# Antibody Fv variants against ribosomal protein S1

The target was 30S ribosomal protein S1 from Bacteroidota, possibly a single domain of it.

Target sequence: MVGFELTINEKKISATLAKGVVSIILTKVTNETTDSIDLNFGGLDLTKDENIQWYDNKLNVGDEILIKVKEIDVNTKPIEAKKKNIEEVNKEKIKTYNRLKKELEEEGLL

Starting Fv, numbered sequentially along each chain: VH: QVQLVQSGAEVKKPGASVKVSCKASGYTKDNYNINWVRQAPGQGLEWMGEINLSRGNTYYDEKFQGRVTMTRDTSISTAYMELSRLRSDDTAVYYCARLDTIGGEYRYYWGQGTTVTVSS VL: DIQMTQSPSFLSASVGDRVTITCRASQSVDDLLAWYQQKPEKAPKRLIYKASNLESGVPSRFSGSGSGTEFTLTISSLQPEDFATYYCQQTVAIPETFGQGTKLEIK

Backbone model:
């Protein structure tokens, strides 16, 4: 199954998902409290309803990254797998509903 | 340029725990992984696990899962390895090691080692 | 786990000899293979990284080659300070396993 192989310096991380999202994200953040470059190899497994991280670290000047699109036989063991709780999902839905209801009421549309 | 300084030798009884420290001195960055490697007397090197200092993410060899805990304190550039439920075959020298990749040059640093002796 | 097997486990040689130590992986580790030297009662020292790259400060008589499953460390002209134990290590997969070691002694 096609996915990503990430080589970062002397480490190799490979991952794919049958259903979901697999992403490699490189972000530079600069503000008054933060100046960093971050590399994340993560995903959302829609079959298991889980957020997954395979790599998460800050980078230094001189770090080397190589990304290959290739057939992945076995995923690297993830750092963590987080499963969304139905109670938490429903709480967020209720919050969204209440916020939107309030906005519509304030605008006189309800 | 970087030195890894480990805590001193320890003598423990079976069933106890040991916590070894590894402090980086000199130039310090908090985004390196600290690897823990042990060596029993007359034996080869055995990789135990690693911890990322900035994120706290850990990876353990399955054979130590449930007995090993790796932590860090970024305010003092120190990593820790704690091994619980000690057995006589845990007698070894315990090393910390770190890869440094500044400027595309790879440098691999080792601590001096910490001797842990487990005896009844 | 990826098994790393070194050959030979023990080697006797004379100063000036050319020495070759082999490391075989149970599955491909690409070029993510390192070589270490360890002298008695000392921490290891890295010699080679990514199969063939010489660590800074390591004498040029040391060289590494190989990829995939078979790797070699070569010392082109053995010096008195080279009598030590040598280890290979793969960093492709956790656990990042070492070979069992090769002890190099003076003949």
């Amino acid at each position: 199954m096609v996915g990503f192989e990430l080589t970062i310096n002397e480490k190799k991380i490979s991952a794919t998902l049958a259903k979901g999202v697999v992403s490699i994200i490189l972000t530079k953040v600069t503000n008054e409290t933060t100046d960093s470059i971050d590399l994340n190899f993560g995903g959302l497994d829609l079959t298991k309803d889980e957020n997954i991280q395979w790599y998460d670290n800050k980078l230094n000047v001189g770090d080397e990254i190589l990304i290959k699109v290739k057939e992945i036989d076995v995923n690297t063991k993830p750092i963590e797998a987080k499963k969304k709780n139905i109670e938490e999902v429903n709480k967020e839905k209720i919050k969204t509903y209440n916020r939107l209801k309030k906005e519509l009421e304030e605008e006189g549309l309800l | 340029q970087v030195q890894l300084v480990q805590s001193g030798a320890e003598v423990k009884k079976p069933g106890a725990s040991v916590k070894v420290s590894c402090k980086a001195s000199g130039y310090t960055k908090d985004n390196y992984n600290i690897n823990w490697v042990r060596q029993a007397p007359g034996q080869g090197l055995e990789w135990m696990g690693e911890i990322n200092l900035s994120r706290g993410n850990t990876y353990y060899d399955e054979k130590f899962q449930g007995r090993v805990t790796m932590t860090r304190d970024t305010s003092i550039s120190t990593a820790y390895m704690e091994l619980s439920r000690l057995r006589s075959d845990d007698t070894a020298v315990y090393y910390c090691a770190r890869l440094d990749t500044i400027g595309g040059e790879y440098r691999y640093y080792w601590g001096q080692g910490t001797t842990v002796t487990v005896s009844s | 786990d990826i098994q790393m097997t070194q050959s030979p486990s023990f080697l006797s040689a004379s100063v000036g000899d050319r020495v070759t130590i082999t490391c075989r992986a149970s599955q491909s580790v690409d070029d993510l293979l390192a070589w270490y030297q360890q002298k008695p009662e000392k921490a290891p020292k890295r010699l080679i990284y990514k199969a063939s790259n010489l660590e800074s400060g390591v004498p040029s008589r040391f060289s590494g080659s190989g990829s995939g499953t078979e790797f070699t460390l070569t010392i082109s002209s053995l010096q008195p300070e080279d009598f030590a134990t040598y280890y290979c290590q793969q960093t492709v997969a956790i656990p990042e396993t070492f070979g069992q070691g090769t002890k190099l002694e003076i003949k």

All structures and binding outcomes here were computed, and none was measured.

## Trial 1: heavy T101I

Heavy Thr101 in CDR-H3 hydrogen-bonded to target Asp63. Predicted binding after T101I was about the same as for the parent sequence. Isoleucine lost that bond and rested against target Asn9, while heavy Tyr106 lost its contacts with that residue. The gains and losses may have cancelled.

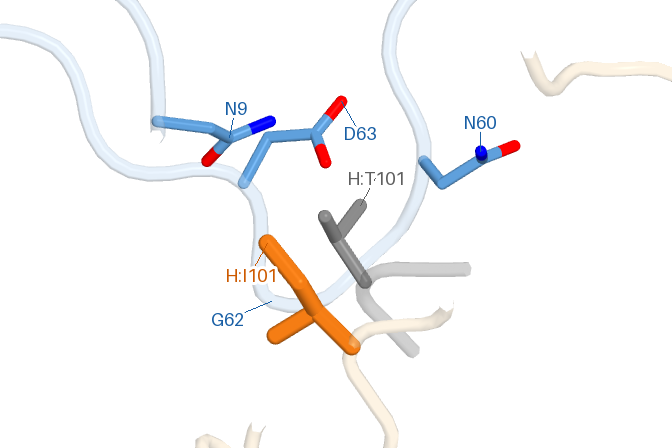
Heavy T101I, with the old side chain gray, the new one orange, and target Asn9, Asn60, Gly62 and Asp63 blue. Dashes in these pictures mark polar contacts in a single prediction; the text goes by what most predictions agree on, which may be fewer bonds.

## Trial 2: light D30S

Light Asp30 in CDR-L1 formed a salt bridge with target Lys12 and lay near the like-charged target Glu5. With D30S, the binder was predicted to hold the target less firmly. No reliable pose emerged, but losing the bridge plausibly outweighed any relief from repulsion.

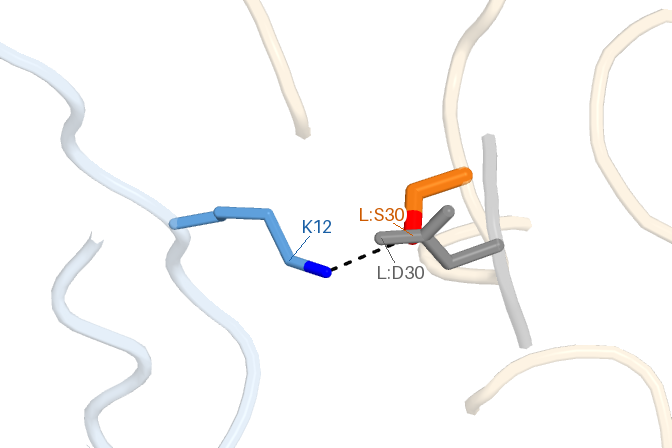
Light D30S with target Lys12.

## Trial 3: light D30Q

Light D30Q replaced the same partner of target Lys12 with glutamine. After this mutation, the computed affinity was far lower. The complex again could not be modelled reliably. Both neutral replacements suggested that the charge mattered, though glutamine's larger penalty went unexplained, and aspartate stayed.

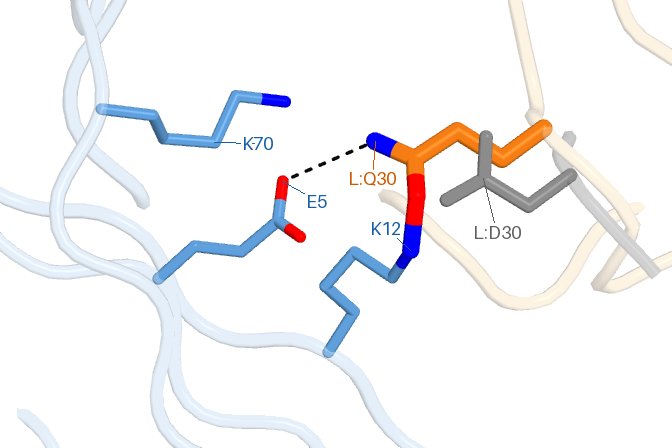
Light D30Q with target Glu5, Lys12 and Lys70.

## Trial 4: heavy T101V

Heavy T101V exchanged the threonine bonded to target Asp63 for a nonpolar residue of similar shape. The predicted effect on binding was a probable wash. Valine lay against target Gly62, perhaps making up for the missing hydrogen bond.

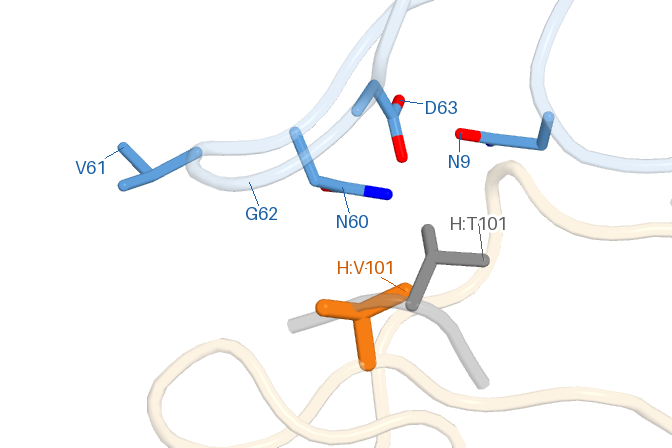
Heavy T101V with target Asn9, Asn60, Val61, Gly62 and Asp63.

## Trial 5: heavy K29P

Heavy Lys29 in CDR-H1 only grazed target Asn60. When K29P was applied, binding was expected to persist essentially unchanged. Proline stayed just as peripheral. The heavy Asn31 backbone gained a hydrogen bond to target Asn60, and heavy Asn52 settled against target Asn57, without evident benefit.

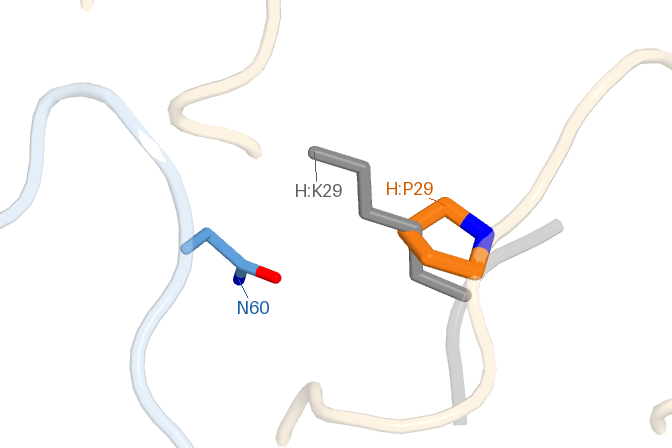
Heavy K29P with target Asn60.

## Trial 6: heavy I102L

Heavy Ile102 in CDR-H3 made marginal contact with target Val61. Variant I102L had a predicted affinity similar to that of the parent sequence, still the starting Fv. Leucine made equally little contact, which probably explained why the two isomers behaved alike.

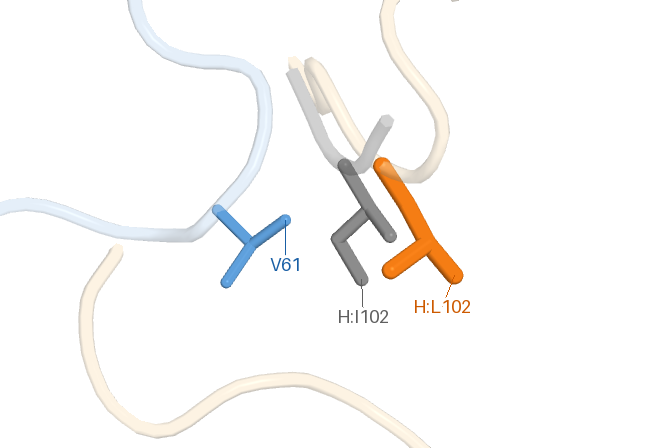
Heavy I102L with target Val61.

## Trial 7: light V92T

Light Val92 in CDR-L3 brushed target Lys12. Predicted binding after V92T was stronger, and this variant became the parent sequence. Threonine added a hydroxyl near a charged residue but touched it just as lightly, so the contacts did not explain the gain.

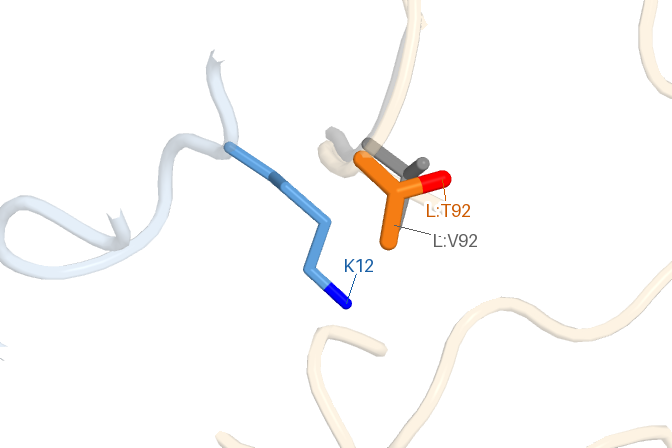
Light V92T with target Lys12.

## Trial 8: heavy T101V

Heavy T101V was repeated in the new parent sequence, where threonine still bonded to target Asp63. With valine, the modelled binder held the target about as firmly. Packing against target Asn9 and Gly62 apparently offset the lost bond, and threonine was retained.

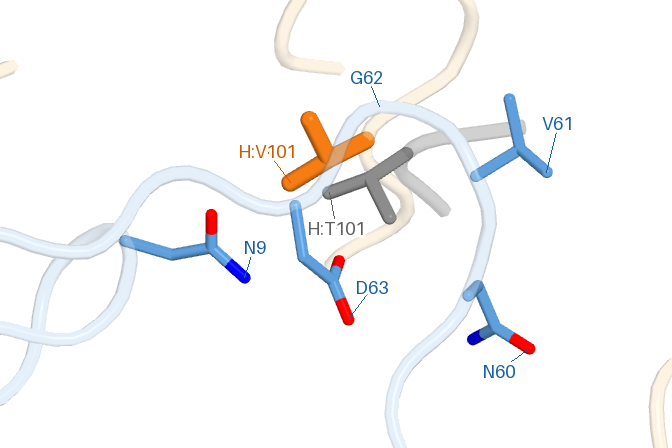
Heavy T101V with target Asn9, Asn60, Val61, Gly62 and Asp63.

## Trial 9: heavy N52S

Heavy Asn52 in CDR-H2 hydrogen-bonded to target Asn57. After N52S, the predicted affinity was higher, and the mutation was carried forward. Serine kept the bond, and heavy Asn33 added another to the same residue. Relative to the parent sequence, target Lys58 gained packing with heavy Ser54 but also came near the like-charged heavy Arg55. The smaller side chain may have let the surrounding polar groups fit more closely around target Asn57.

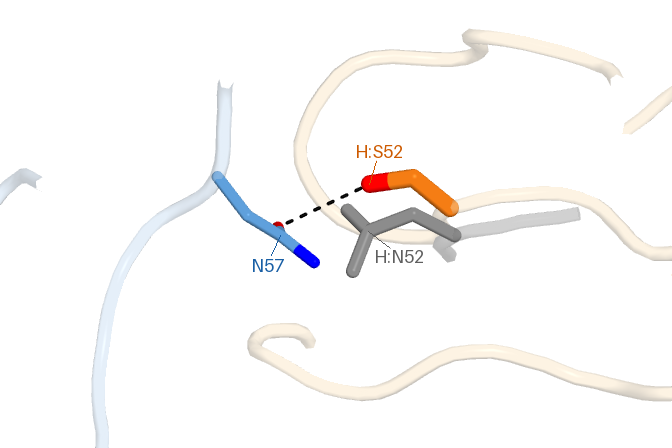
Heavy N52S with target Asn57.

## Trial 10: heavy K29I

Heavy K29I put a branched hydrophobic residue in place of the lysine that skimmed target Asn60. The prediction indicated no appreciable change in binding. Heavy Asn31 gained packing with target Asn60, but isoleucine itself probably made too little contact to matter. Lysine stayed.

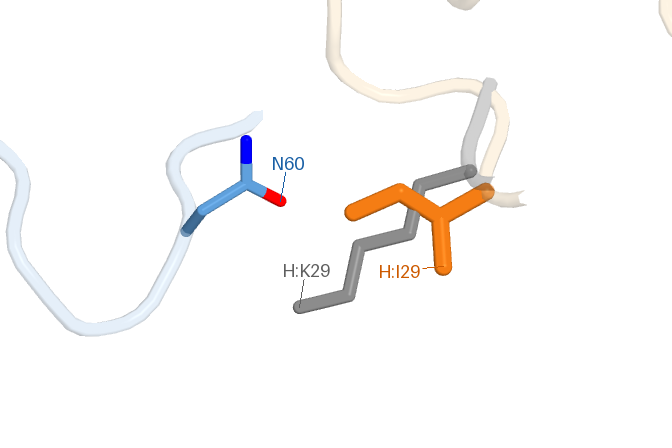
Heavy K29I with target Asn60.

## Trial 11: light Y49E

Light Tyr49, a framework residue, lay just within reach of target Glu10. When Y49E was applied, binding was expected to weaken. The new carboxylate sat near that of target Glu10, making repulsion a likely cause. Heavy Tyr106 also lost its packing against target Glu64.

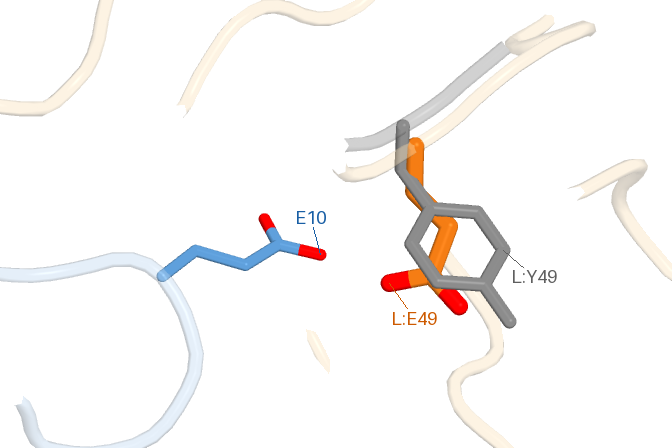
Light Y49E with target Glu10.

## Trial 12: light Y49D

Light Y49D replaced the same tyrosine bordering target Glu10 with a shorter acid. This variant's computed affinity was far below that of the parent sequence. Like charges again met, and contacts shifted elsewhere: target Asp63 bonded to heavy Tyr32 and Tyr106 instead of heavy Thr101, and the heavy Asn31 backbone lost its bond to target Asn60. This rearrangement may have compounded the repulsion.

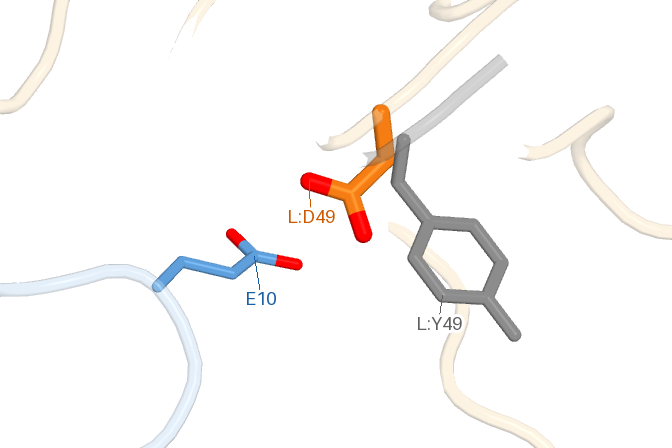
Light Y49D with target Glu10.

## Trial 13: light Y49H

Light Y49H substituted another aromatic ring for the tyrosine beside target Glu10. Predicted binding after the mutation was about the same, and tyrosine remained. Histidine made only glancing contact. Heavy Tyr106 lost its packing against target Glu64 here too, which pointed to negative charge as the likelier problem with Y49E.

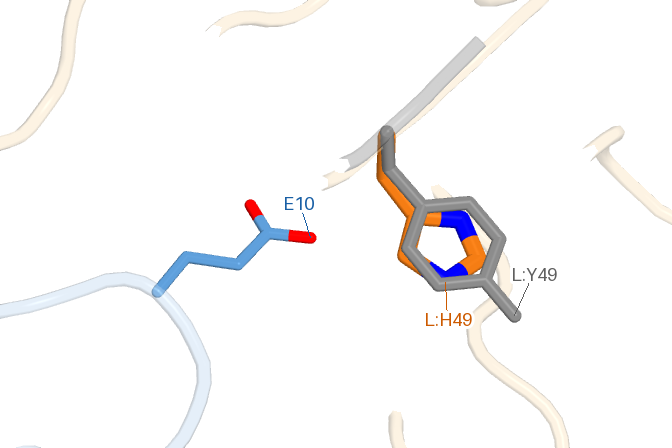
Light Y49H with target Glu10.

## Trial 14: light I94N

Light Ile94 in CDR-L3 had no consistent contact with the target. With I94N, the binder was predicted to hold the target more firmly, and the mutation joined the parent sequence. Asparagine hydrogen-bonded to target Lys11, whose amino group suited a polar partner. That bond, perhaps helped by new packing of heavy Asn31 against target Asn60, seemed to outweigh the packing lost between heavy Tyr59 and target Ile79 and between light Lys50 and target Glu10.

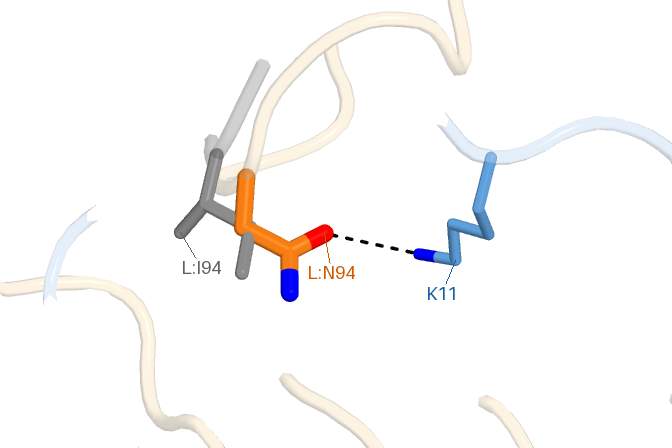
Light I94N with target Lys11.

## Trial 15: light E55L

Light Glu55 in CDR-L2 made no lasting target contact. After E55L, the modelled affinity was higher, and the mutation was kept. Leucine had no steady partner either, but heavy Thr101 gained a bond to the target Asp63 backbone, heavy Ile102 packed against target Val61, and light Asp30 against target Lys12. The benefit was presumably indirect, possibly from altered loop seating or less negative charge facing an acidic site.

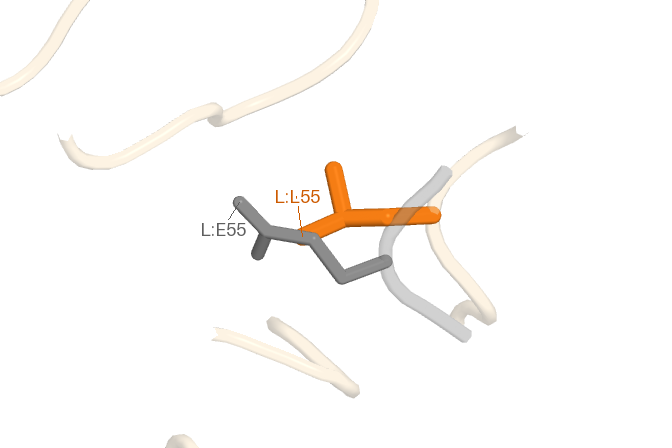
Light E55L, with no target residue close enough to draw.

## Trial 16: light T92E

Light Thr92 by now shared a backbone-to-backbone hydrogen bond with target Lys12. T92E was predicted to be roughly neutral for binding and was not adopted. Glutamate kept this bond, which needed no particular side chain. It also packed against target Lys12 as light Asp30 ceased to, while light Glu96 replaced light Leu32 in packing against target Lys11, suggesting an even trade.

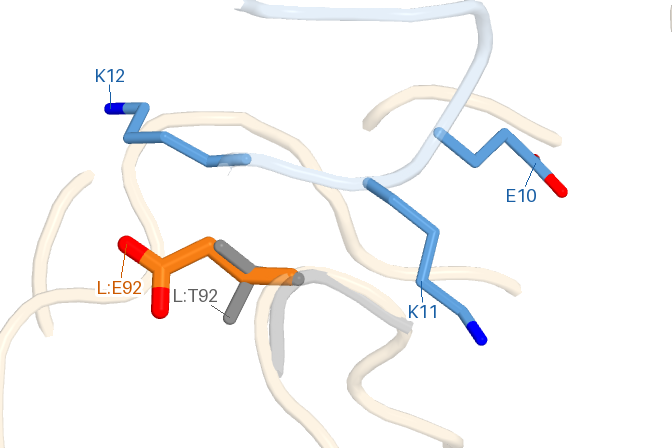
Light T92E with target Glu10, Lys11 and Lys12.

## Trial 17: light K50Y

Light Lys50 in CDR-L2 formed a salt bridge with target Glu64. When K50Y was applied, the hold on the target was expected to weaken, so lysine stayed. Tyrosine lay against target Asn9 and Glu10 and bonded to the backbone of the former, while heavy Leu99 lost its packing with target Asn9. The ring's contacts apparently could not repay the lost charge pair.

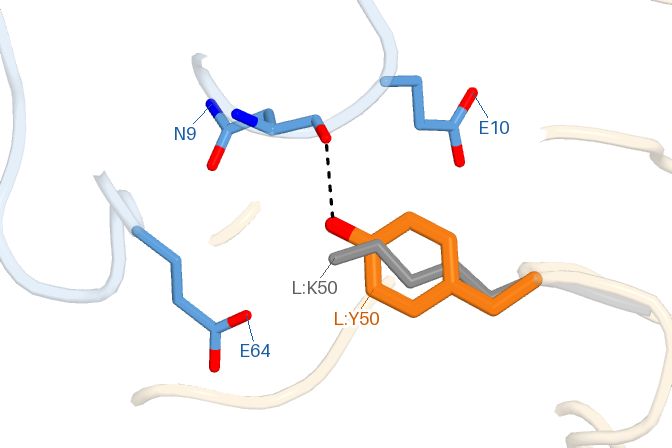
Light K50Y with target Asn9, Glu10 and Glu64.

## The best variant and what the target favored

The best variant combined heavy N52S with light E55L, V92T and I94N. Its predicted binding was far stronger than that of the starting Fv, and its interface was modelled with confidence.

Final sequence: VH: QVQLVQSGAEVKKPGASVKVSCKASGYTKDNYNINWVRQAPGQGLEWMGEISLSRGNTYYDEKFQGRVTMTRDTSISTAYMELSRLRSDDTAVYYCARLDTIGGEYRYYWGQGTTVTVSS VL: DIQMTQSPSFLSASVGDRVTITCRASQSVDDLLAWYQQKPEKAPKRLIYKASNLLSGVPSRFSGSGSGTEFTLTISSLQPEDFATYYCQQTTANPETFGQGTKLEIK

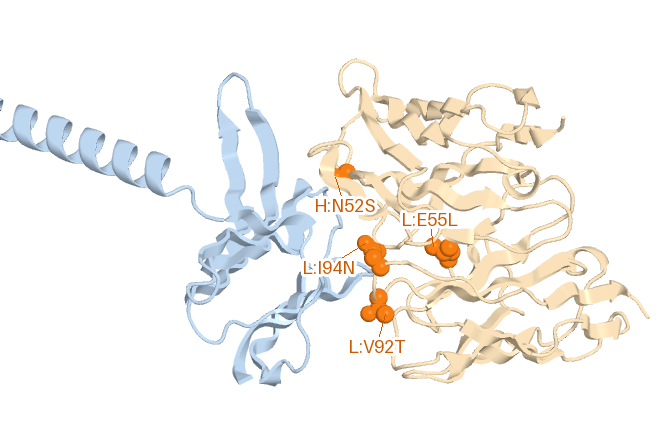
The final complex, with the target pale blue, the binder pale orange and the side chains that differ from the start as orange spheres.

The predictions favored complementary charges: light Arg46 for target Glu10, heavy Glu50 and light Glu96 for target Lys11, light Asp30 for target Lys12, light Lys50 for target Glu64, and heavy Arg55 for target Asp38 and Asp56. Of these, only light Asp30 and Lys50 were tested by mutation. Light Leu32 and heavy Leu99 and Tyr106 supplied packing along target Asn9 to Lys12.

They also favored compact polar residues: heavy Ser52 bonding to target Asn57 alongside heavy Asn33 and Ser54, light Asn94 bonding to target Lys11, and threonine over valine at light 92. Away from direct contact, leucine was preferred to glutamate at light 55. Heavy 29, 101 and 102 tolerated the replacements tried without benefiting. For predicted binding, the changes to avoid were removing the charge at light 30 or 50 and placing an acid at light 49, beside target Glu10.